Designing a minibinder against the Uup C-terminal domain

A protein surface that mixes greasy side chains with acids and amides poses a chemical problem: a binder has to cover the nonpolar parts without stranding polar groups away from water. The largely helical site considered here, on an ABC transporter Uup C-terminal domain-containing protein from a Verrucomicrobiota bacterium, is such a surface.

Target sequence: MDKSKATSARTALTAGSNGNDEDRVTAAPDRPVPGLREQKAQKRLEAETRNAVAKARREKEKRLHELEMKIAALEGQQKELAAALEDPTAYEPGGRATAINRDLSSLADDLARLTAEWENATALVAP

Starting minibinder, 64 residues: SRKVREALEKFLNAQKLEEKLLAEARASGASEERIQEIESDFAGGLKFFGSQLEKEIRAARAAQ

A model of the two together, with the target as the first chain:
Amino acid sequence: MDKSKATSARTALTAGSNGNDEDRVTAAPDRPVPGLREQKAQKRLEAETRNAVAKARREKEKRLHELEMKIAALEGQQKELAAALEDPTAYEPGGRATAINRDLSSLADDLARLTAEWENATALVAP
Amino acid sequence: SRKVREALEKFLNAQKLEEKLLAEARASGASEERIQEIESDFAGGLKFFGSQLEKEIRAARAAQ
């Protein structure tokens, strides 16, 4: 999506006179034409802006993908731990139930935080 | 929906398992500390299974 290259070159070639032709048949001043210098600065700023926007969009898309993968991994861990809670031996003295419930609570907290980050990132991405 | 039914079954099975294990512990003379430990562990498990059931109910309603 980089339309600026061809436009910049063509504009430079066609701008031999800058809209005040009736005034400037004679010798030009030693200084550059002010309108041309301003046009070059504006085109550079616009290109830098487009590049910054594209970079920010790619970084957001990468962040969303990373969040989604991490959320899916933690949900898989929840399923494994939940399956262990279905086993009656988890509740015997010295069994795993207390530790599993602690891990599930920690996973729930992490998932809530990551889901909020995911929602914030999606709210900032334009359709 | 199938996922809602499966989540409900897990919640209900956890309730039945708690009732069984508490009855067995009381019949064997378990201490009140042991009974409270069992109740606390099942409270955590039931909280998790209940939250999963609620999540599946919301997902099923959103799919309408």

All structures and binding outcomes here are predictions, with no experimental measurements behind them. Each step makes one edit to the template, meaning the best design so far. Edited residues always belong to the binder, which meets the target with two helices.

The first step puts leucine in place of Phe42, a residue of the second helix that rests against target Tyr91. The predicted effect on binding, judged against the template, is a large reduction. The variant has no reliable docked arrangement, so its contacts cannot be read. At this stage the interface may depend on the broad aromatic ring, and Phe42 stays.

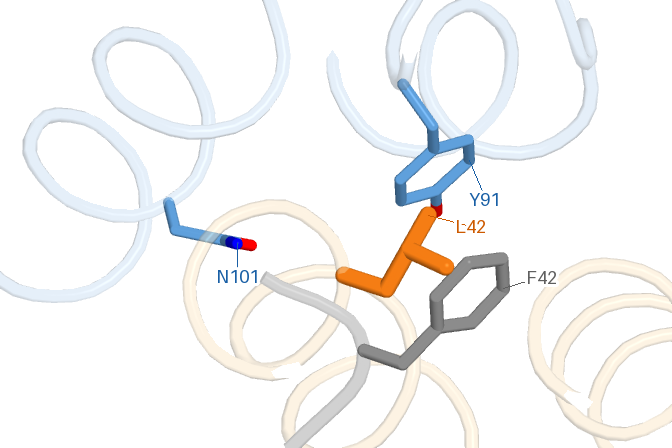
Leucine (orange) in place of Phe42 (gray), overlaid on the earlier design's pose, with target Tyr91 and Asn101 in blue. Throughout, dashed lines are the polar contacts of just the one model drawn; the text counts only contacts that most of the models share.

Next comes glutamine in place of Asp41. The aspartate lies against target Tyr91 and Ala97, hydrogen-bonds to Thr98, and uses its backbone to bond to Asn101. Predicted affinity improves over the template. Glutamine makes the same contacts, so these do not explain the gain; a longer, neutral side chain may be easier to bury than a carboxylate. Gln41 enters the template.

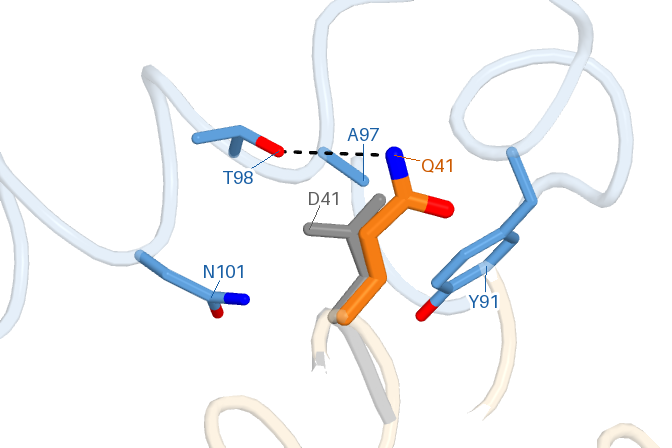
Glutamine in place of Asp41, with target Tyr91, Ala97, Thr98 and Asn101.

On the first helix, glutamate goes in place of Lys10, which forms a salt bridge with target Glu86. With this charge reversal, modelled binding suffers badly. No dependable pose emerges, plausibly because an attraction has become a repulsion between two acids. Lys10 stays.

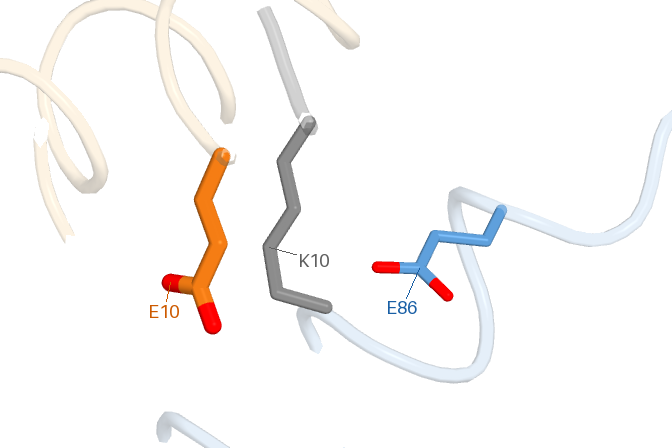
Glutamate in place of Lys10, with target Glu86.

The next edit is lysine in place of Phe48, whose ring reaches from the second helix to target Gln78, Ala82 and Leu104. The computed effect is a large reduction in binding. The binder can no longer be placed with confidence, probably because this mostly nonpolar patch offers a charged amine little in return for shedding water. Phe48 is retained.

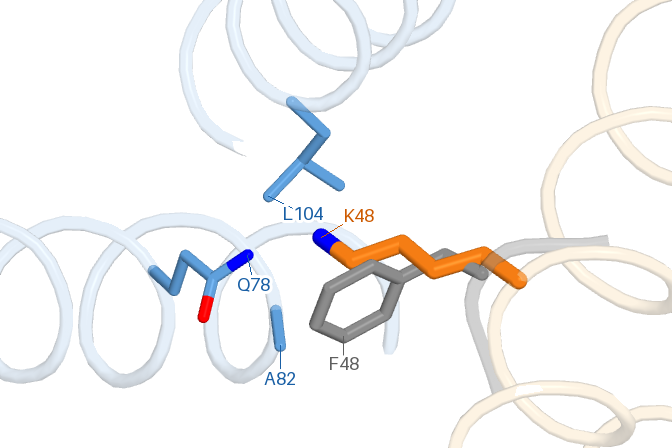
Lysine in place of Phe48, overlaid on the earlier design's pose, with target Gln78, Ala82 and Leu104.

One turn back, alanine goes in place of Gly45, whose backbone hydrogen-bonds to target Asn101. Expected affinity rises above that of the template. The new methyl group only grazes target Leu85, Tyr91 and Asn101, while binder Lys10 and Phe49 both settle against target Glu86. Alanine likely steadies the helix and fills a little space without crowding it. Ala45 joins Gln41 in the template.

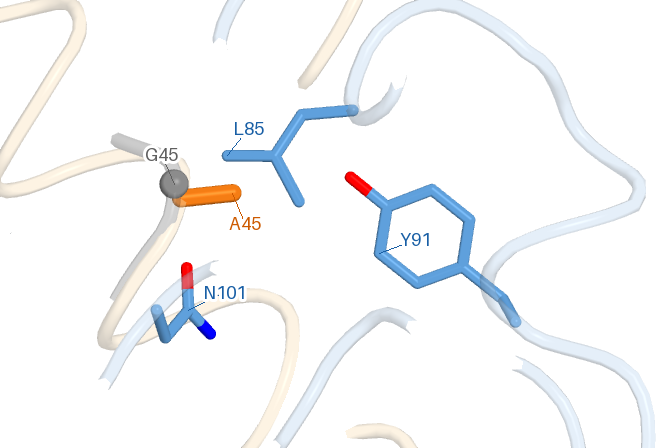
Alanine in place of Gly45, with target Leu85, Tyr91 and Asn101.

Leucine in place of Phe42 now returns on the updated template, where the ring still meets target Tyr91. On this occasion, predicted binding is essentially unaffected. Leucine keeps the tyrosine contact. The contrast with the first step suggests that Gln41, Ala45 or both make the interface more forgiving: the cost of an edit depends on its background. The template keeps Phe42.

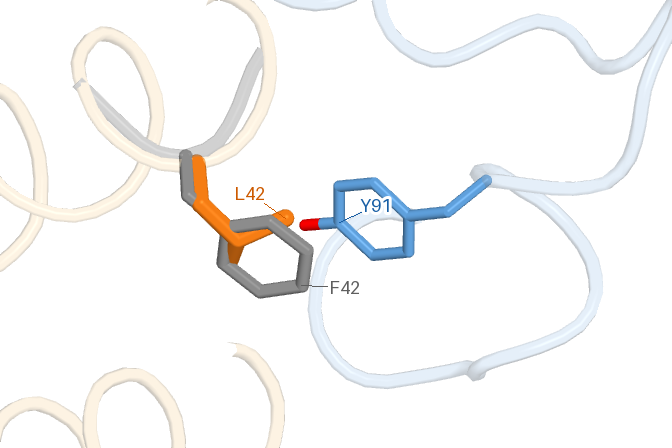
Leucine in place of Phe42, with target Tyr91.

The following step puts methionine in place of Ala45, which lightly brushes target Leu85, Tyr91 and Asn101. The effect on modelled binding is a large reduction. Methionine presses against target Leu85 and Glu86, but binder Phe49 leaves Leu85 for target Ala82, and binder Lys10 loses its close packing with Glu86. A long side chain here seems to win its contacts by displacing its neighbours. Ala45 stays.

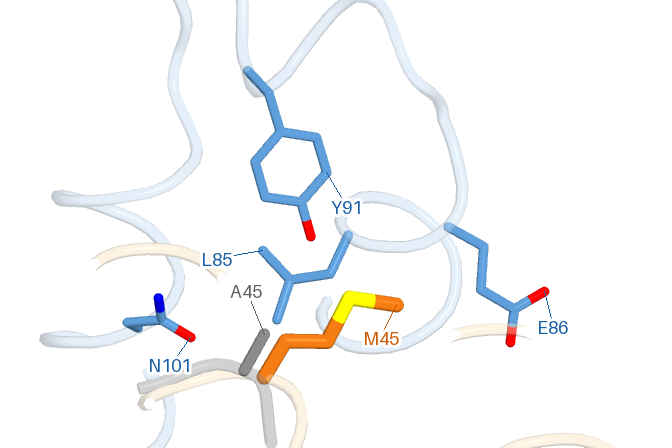
Methionine in place of Ala45, with target Leu85, Glu86, Tyr91 and Asn101.

Next door, tyrosine goes in place of Gly44, which scarcely reaches target Asn101. Predicted affinity shows no real departure from the template. The tyrosine lies against Asn101, but covering a polar amide presumably earns little, and the edit is not adopted.

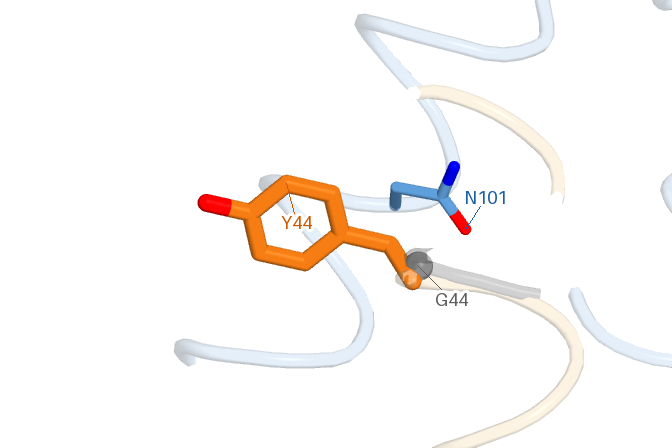
Tyrosine in place of Gly44, with target Asn101.

Alanine in place of Gly44 alters the same faint contact with target Asn101. As for this edit, computed binding is about unchanged. Alanine also rests on Asn101, so the position appears to accept both small and large side chains. Replacing a helical glycine is evidently no guarantee of a gain, and Gly44 remains.

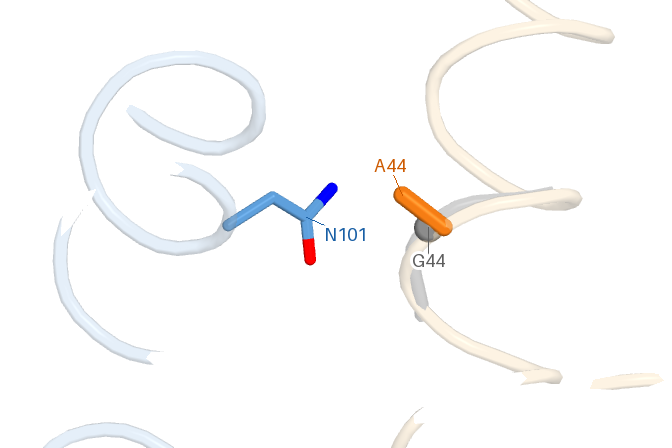
Alanine in place of Gly44, with target Asn101.

Back on the first helix, isoleucine goes in place of Leu21, another neighbour of target Tyr91. The predicted effect on binding is neutral. Isoleucine preserves the contact, which suggests that either branching pattern supplies enough nonpolar surface. The template keeps Leu21.

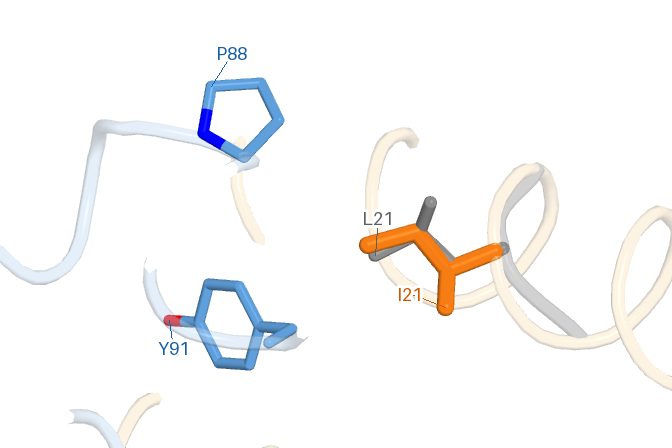
Isoleucine in place of Leu21, with target Pro88 and Tyr91.

Toward the end of the second helix, tyrosine goes in place of Lys55, the salt-bridge partner of target Glu75. Expected affinity stays level with the template. Tyrosine finds no lasting contact with the target, so the lost ion pair is probably worth little, as is common where water competes for the charges. Lys55 remains.

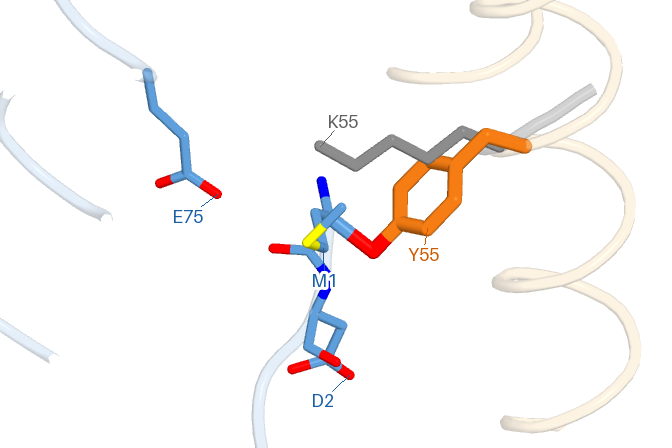
Tyrosine in place of Lys55, with target Met1, Asp2 and Glu75.

Now tyrosine goes in place of Gln41, which touches target Tyr91 and Ala97 and hydrogen-bonds to Thr98 and, through its backbone, Asn101. Here predicted binding suffers. Tyrosine keeps these contacts except the bond to Thr98, and binder Phe49 parts from target Glu86. Aspartate and glutamine both make that hydrogen bond, so the rigid ring may hold its polar group in an unsuitable spot. Gln41 stays.

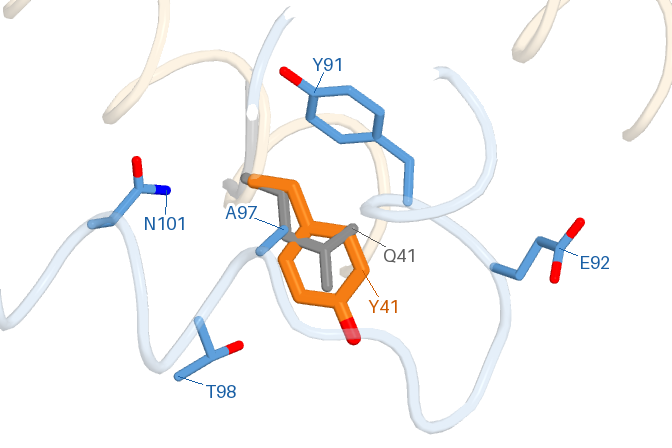
Tyrosine in place of Gln41, with target Tyr91, Glu92, Ala97, Thr98 and Asn101.

Leucine in place of Lys55 revisits the pairing with target Glu75. Judged against the template, the computed effect on binding is neutral. Like tyrosine, leucine has no persistent target contact, which strengthens the inference that this salt bridge is dispensable. The edit is not carried forward.

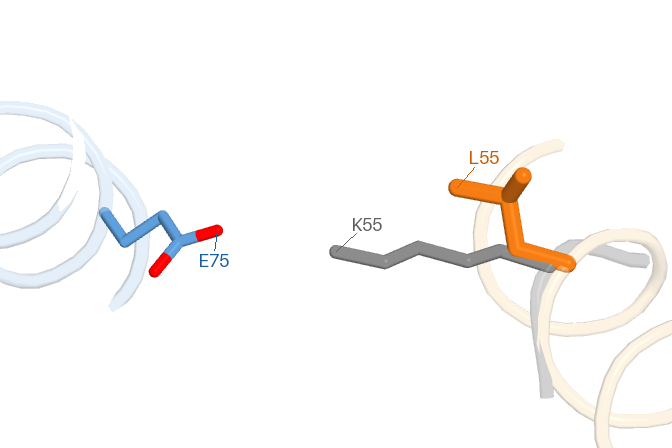
Leucine in place of Lys55, with target Glu75.

The next step puts tryptophan in place of Leu17, which sits on the first helix against target Pro88 and Tyr91. Modelled affinity is much the same as the template's. Tryptophan holds both contacts, binder Ala45 closes on target Tyr91, and binder Lys55 loses its bridge to target Glu75. There seems to be room for the larger ring but no net reward, and Leu17 stays.

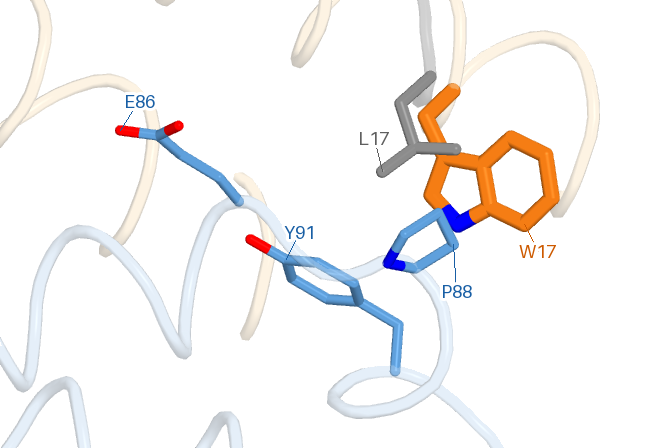
Tryptophan in place of Leu17, with target Glu86, Pro88 and Tyr91.

Early in the second helix, methionine goes in place of Arg34, which hydrogen-bonds to the backbone of target Tyr91 and leans on Pro93. In this case, predicted binding is little affected. Methionine makes no stable target contact, while the backbone of binder Ala45 gains a hydrogen bond to target Asn101. The arginine's contacts may be minor, or the new bond may offset their loss. Arg34 remains.

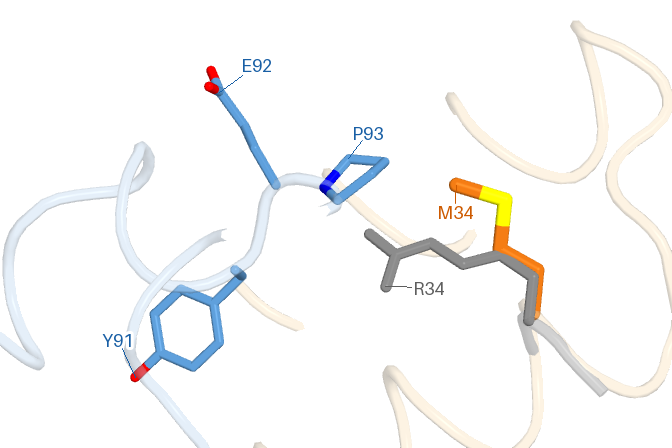
Methionine in place of Arg34, with target Tyr91, Glu92 and Pro93.

Then comes lysine in place of Phe49, which covers target Leu85 and Glu86. The expected effect on binding is a reduction. Lys49 forms a salt bridge with Glu86, but binder Lys10 loses both its bridge and its packing there; the backbone of binder Ala45 gains a bond to target Asn101. The edit apparently trades one ion pair for another while giving up nonpolar cover of Leu85. Phe49 stays.

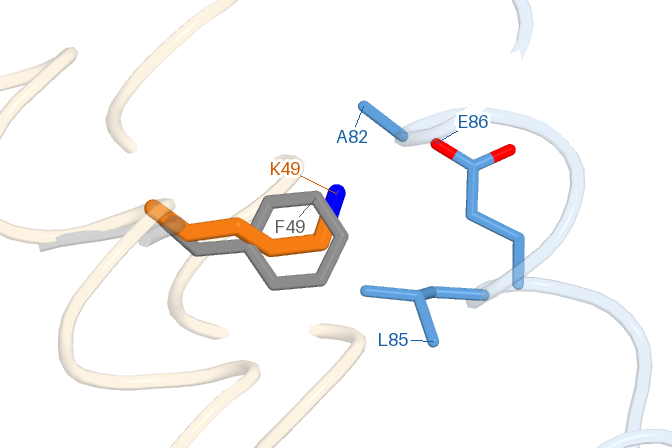
Lysine in place of Phe49, with target Ala82, Leu85 and Glu86.

Isoleucine in place of Leu17 returns to the contact with target Pro88 and Tyr91. Predicted affinity shows no clear departure from the template. Isoleucine reaches only Pro88, binder Ala45 moves against target Tyr91, and the bridge from binder Lys55 to target Glu75 is lost. Position 17 seems tolerant of varied nonpolar shapes, and the template keeps leucine.

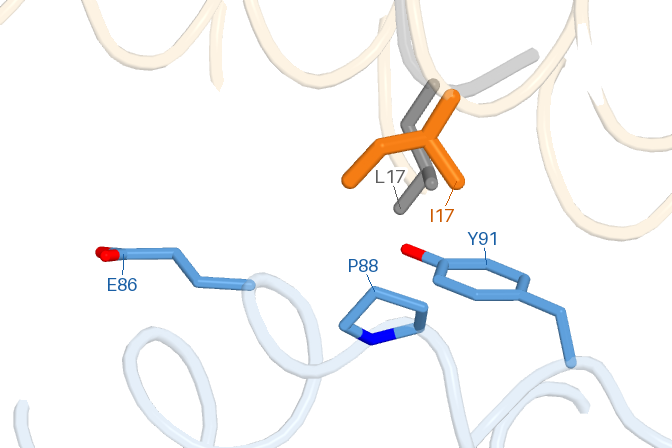
Isoleucine in place of Leu17, with target Glu86, Pro88 and Tyr91.

The best design overall carries glutamine in place of Asp41 and alanine in place of Gly45. It is predicted to bind far better than the starting design, and its interface is modelled with confidence.

Final sequence: SRKVREALEKFLNAQKLEEKLLAEARASGASEERIQEIESQFAGALKFFGSQLEKEIRAARAAQ

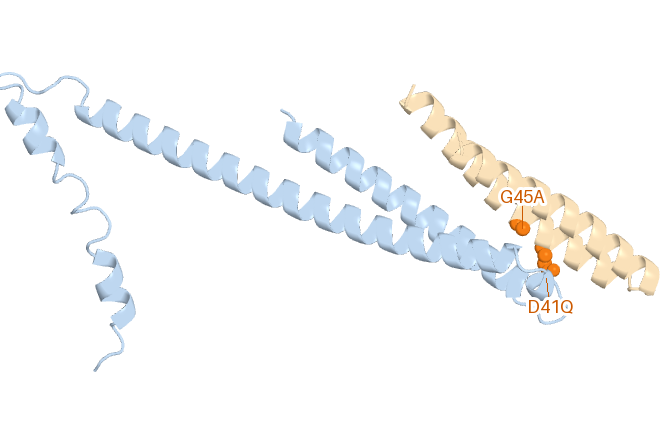
The final complex, with the target pale blue, the binder pale orange, and the changed side chains Gln41 and Ala45 as orange spheres.

The predictions favor a binder whose second helix carries most of the interface. They favor phenylalanine over lysine at positions 48 and 49, where nonpolar rings cover target Ala82, Leu85 and Leu104. Position 41 does best with a neutral, flexible side chain that hydrogen-bonds to target Thr98, and position 45 with a small methyl group. The first helix contributes a positive charge at position 10, facing target Glu86.

Around target Tyr91, binder positions 17, 21 and 42 accept the nonpolar alternatives tried, although phenylalanine is the safer choice at 42. Positions 34, 44 and 55 appear permissive. The predictions argue against an acid at 10, a bulky ring at 41, a long side chain at 45, and a positive charge at 48 or 49.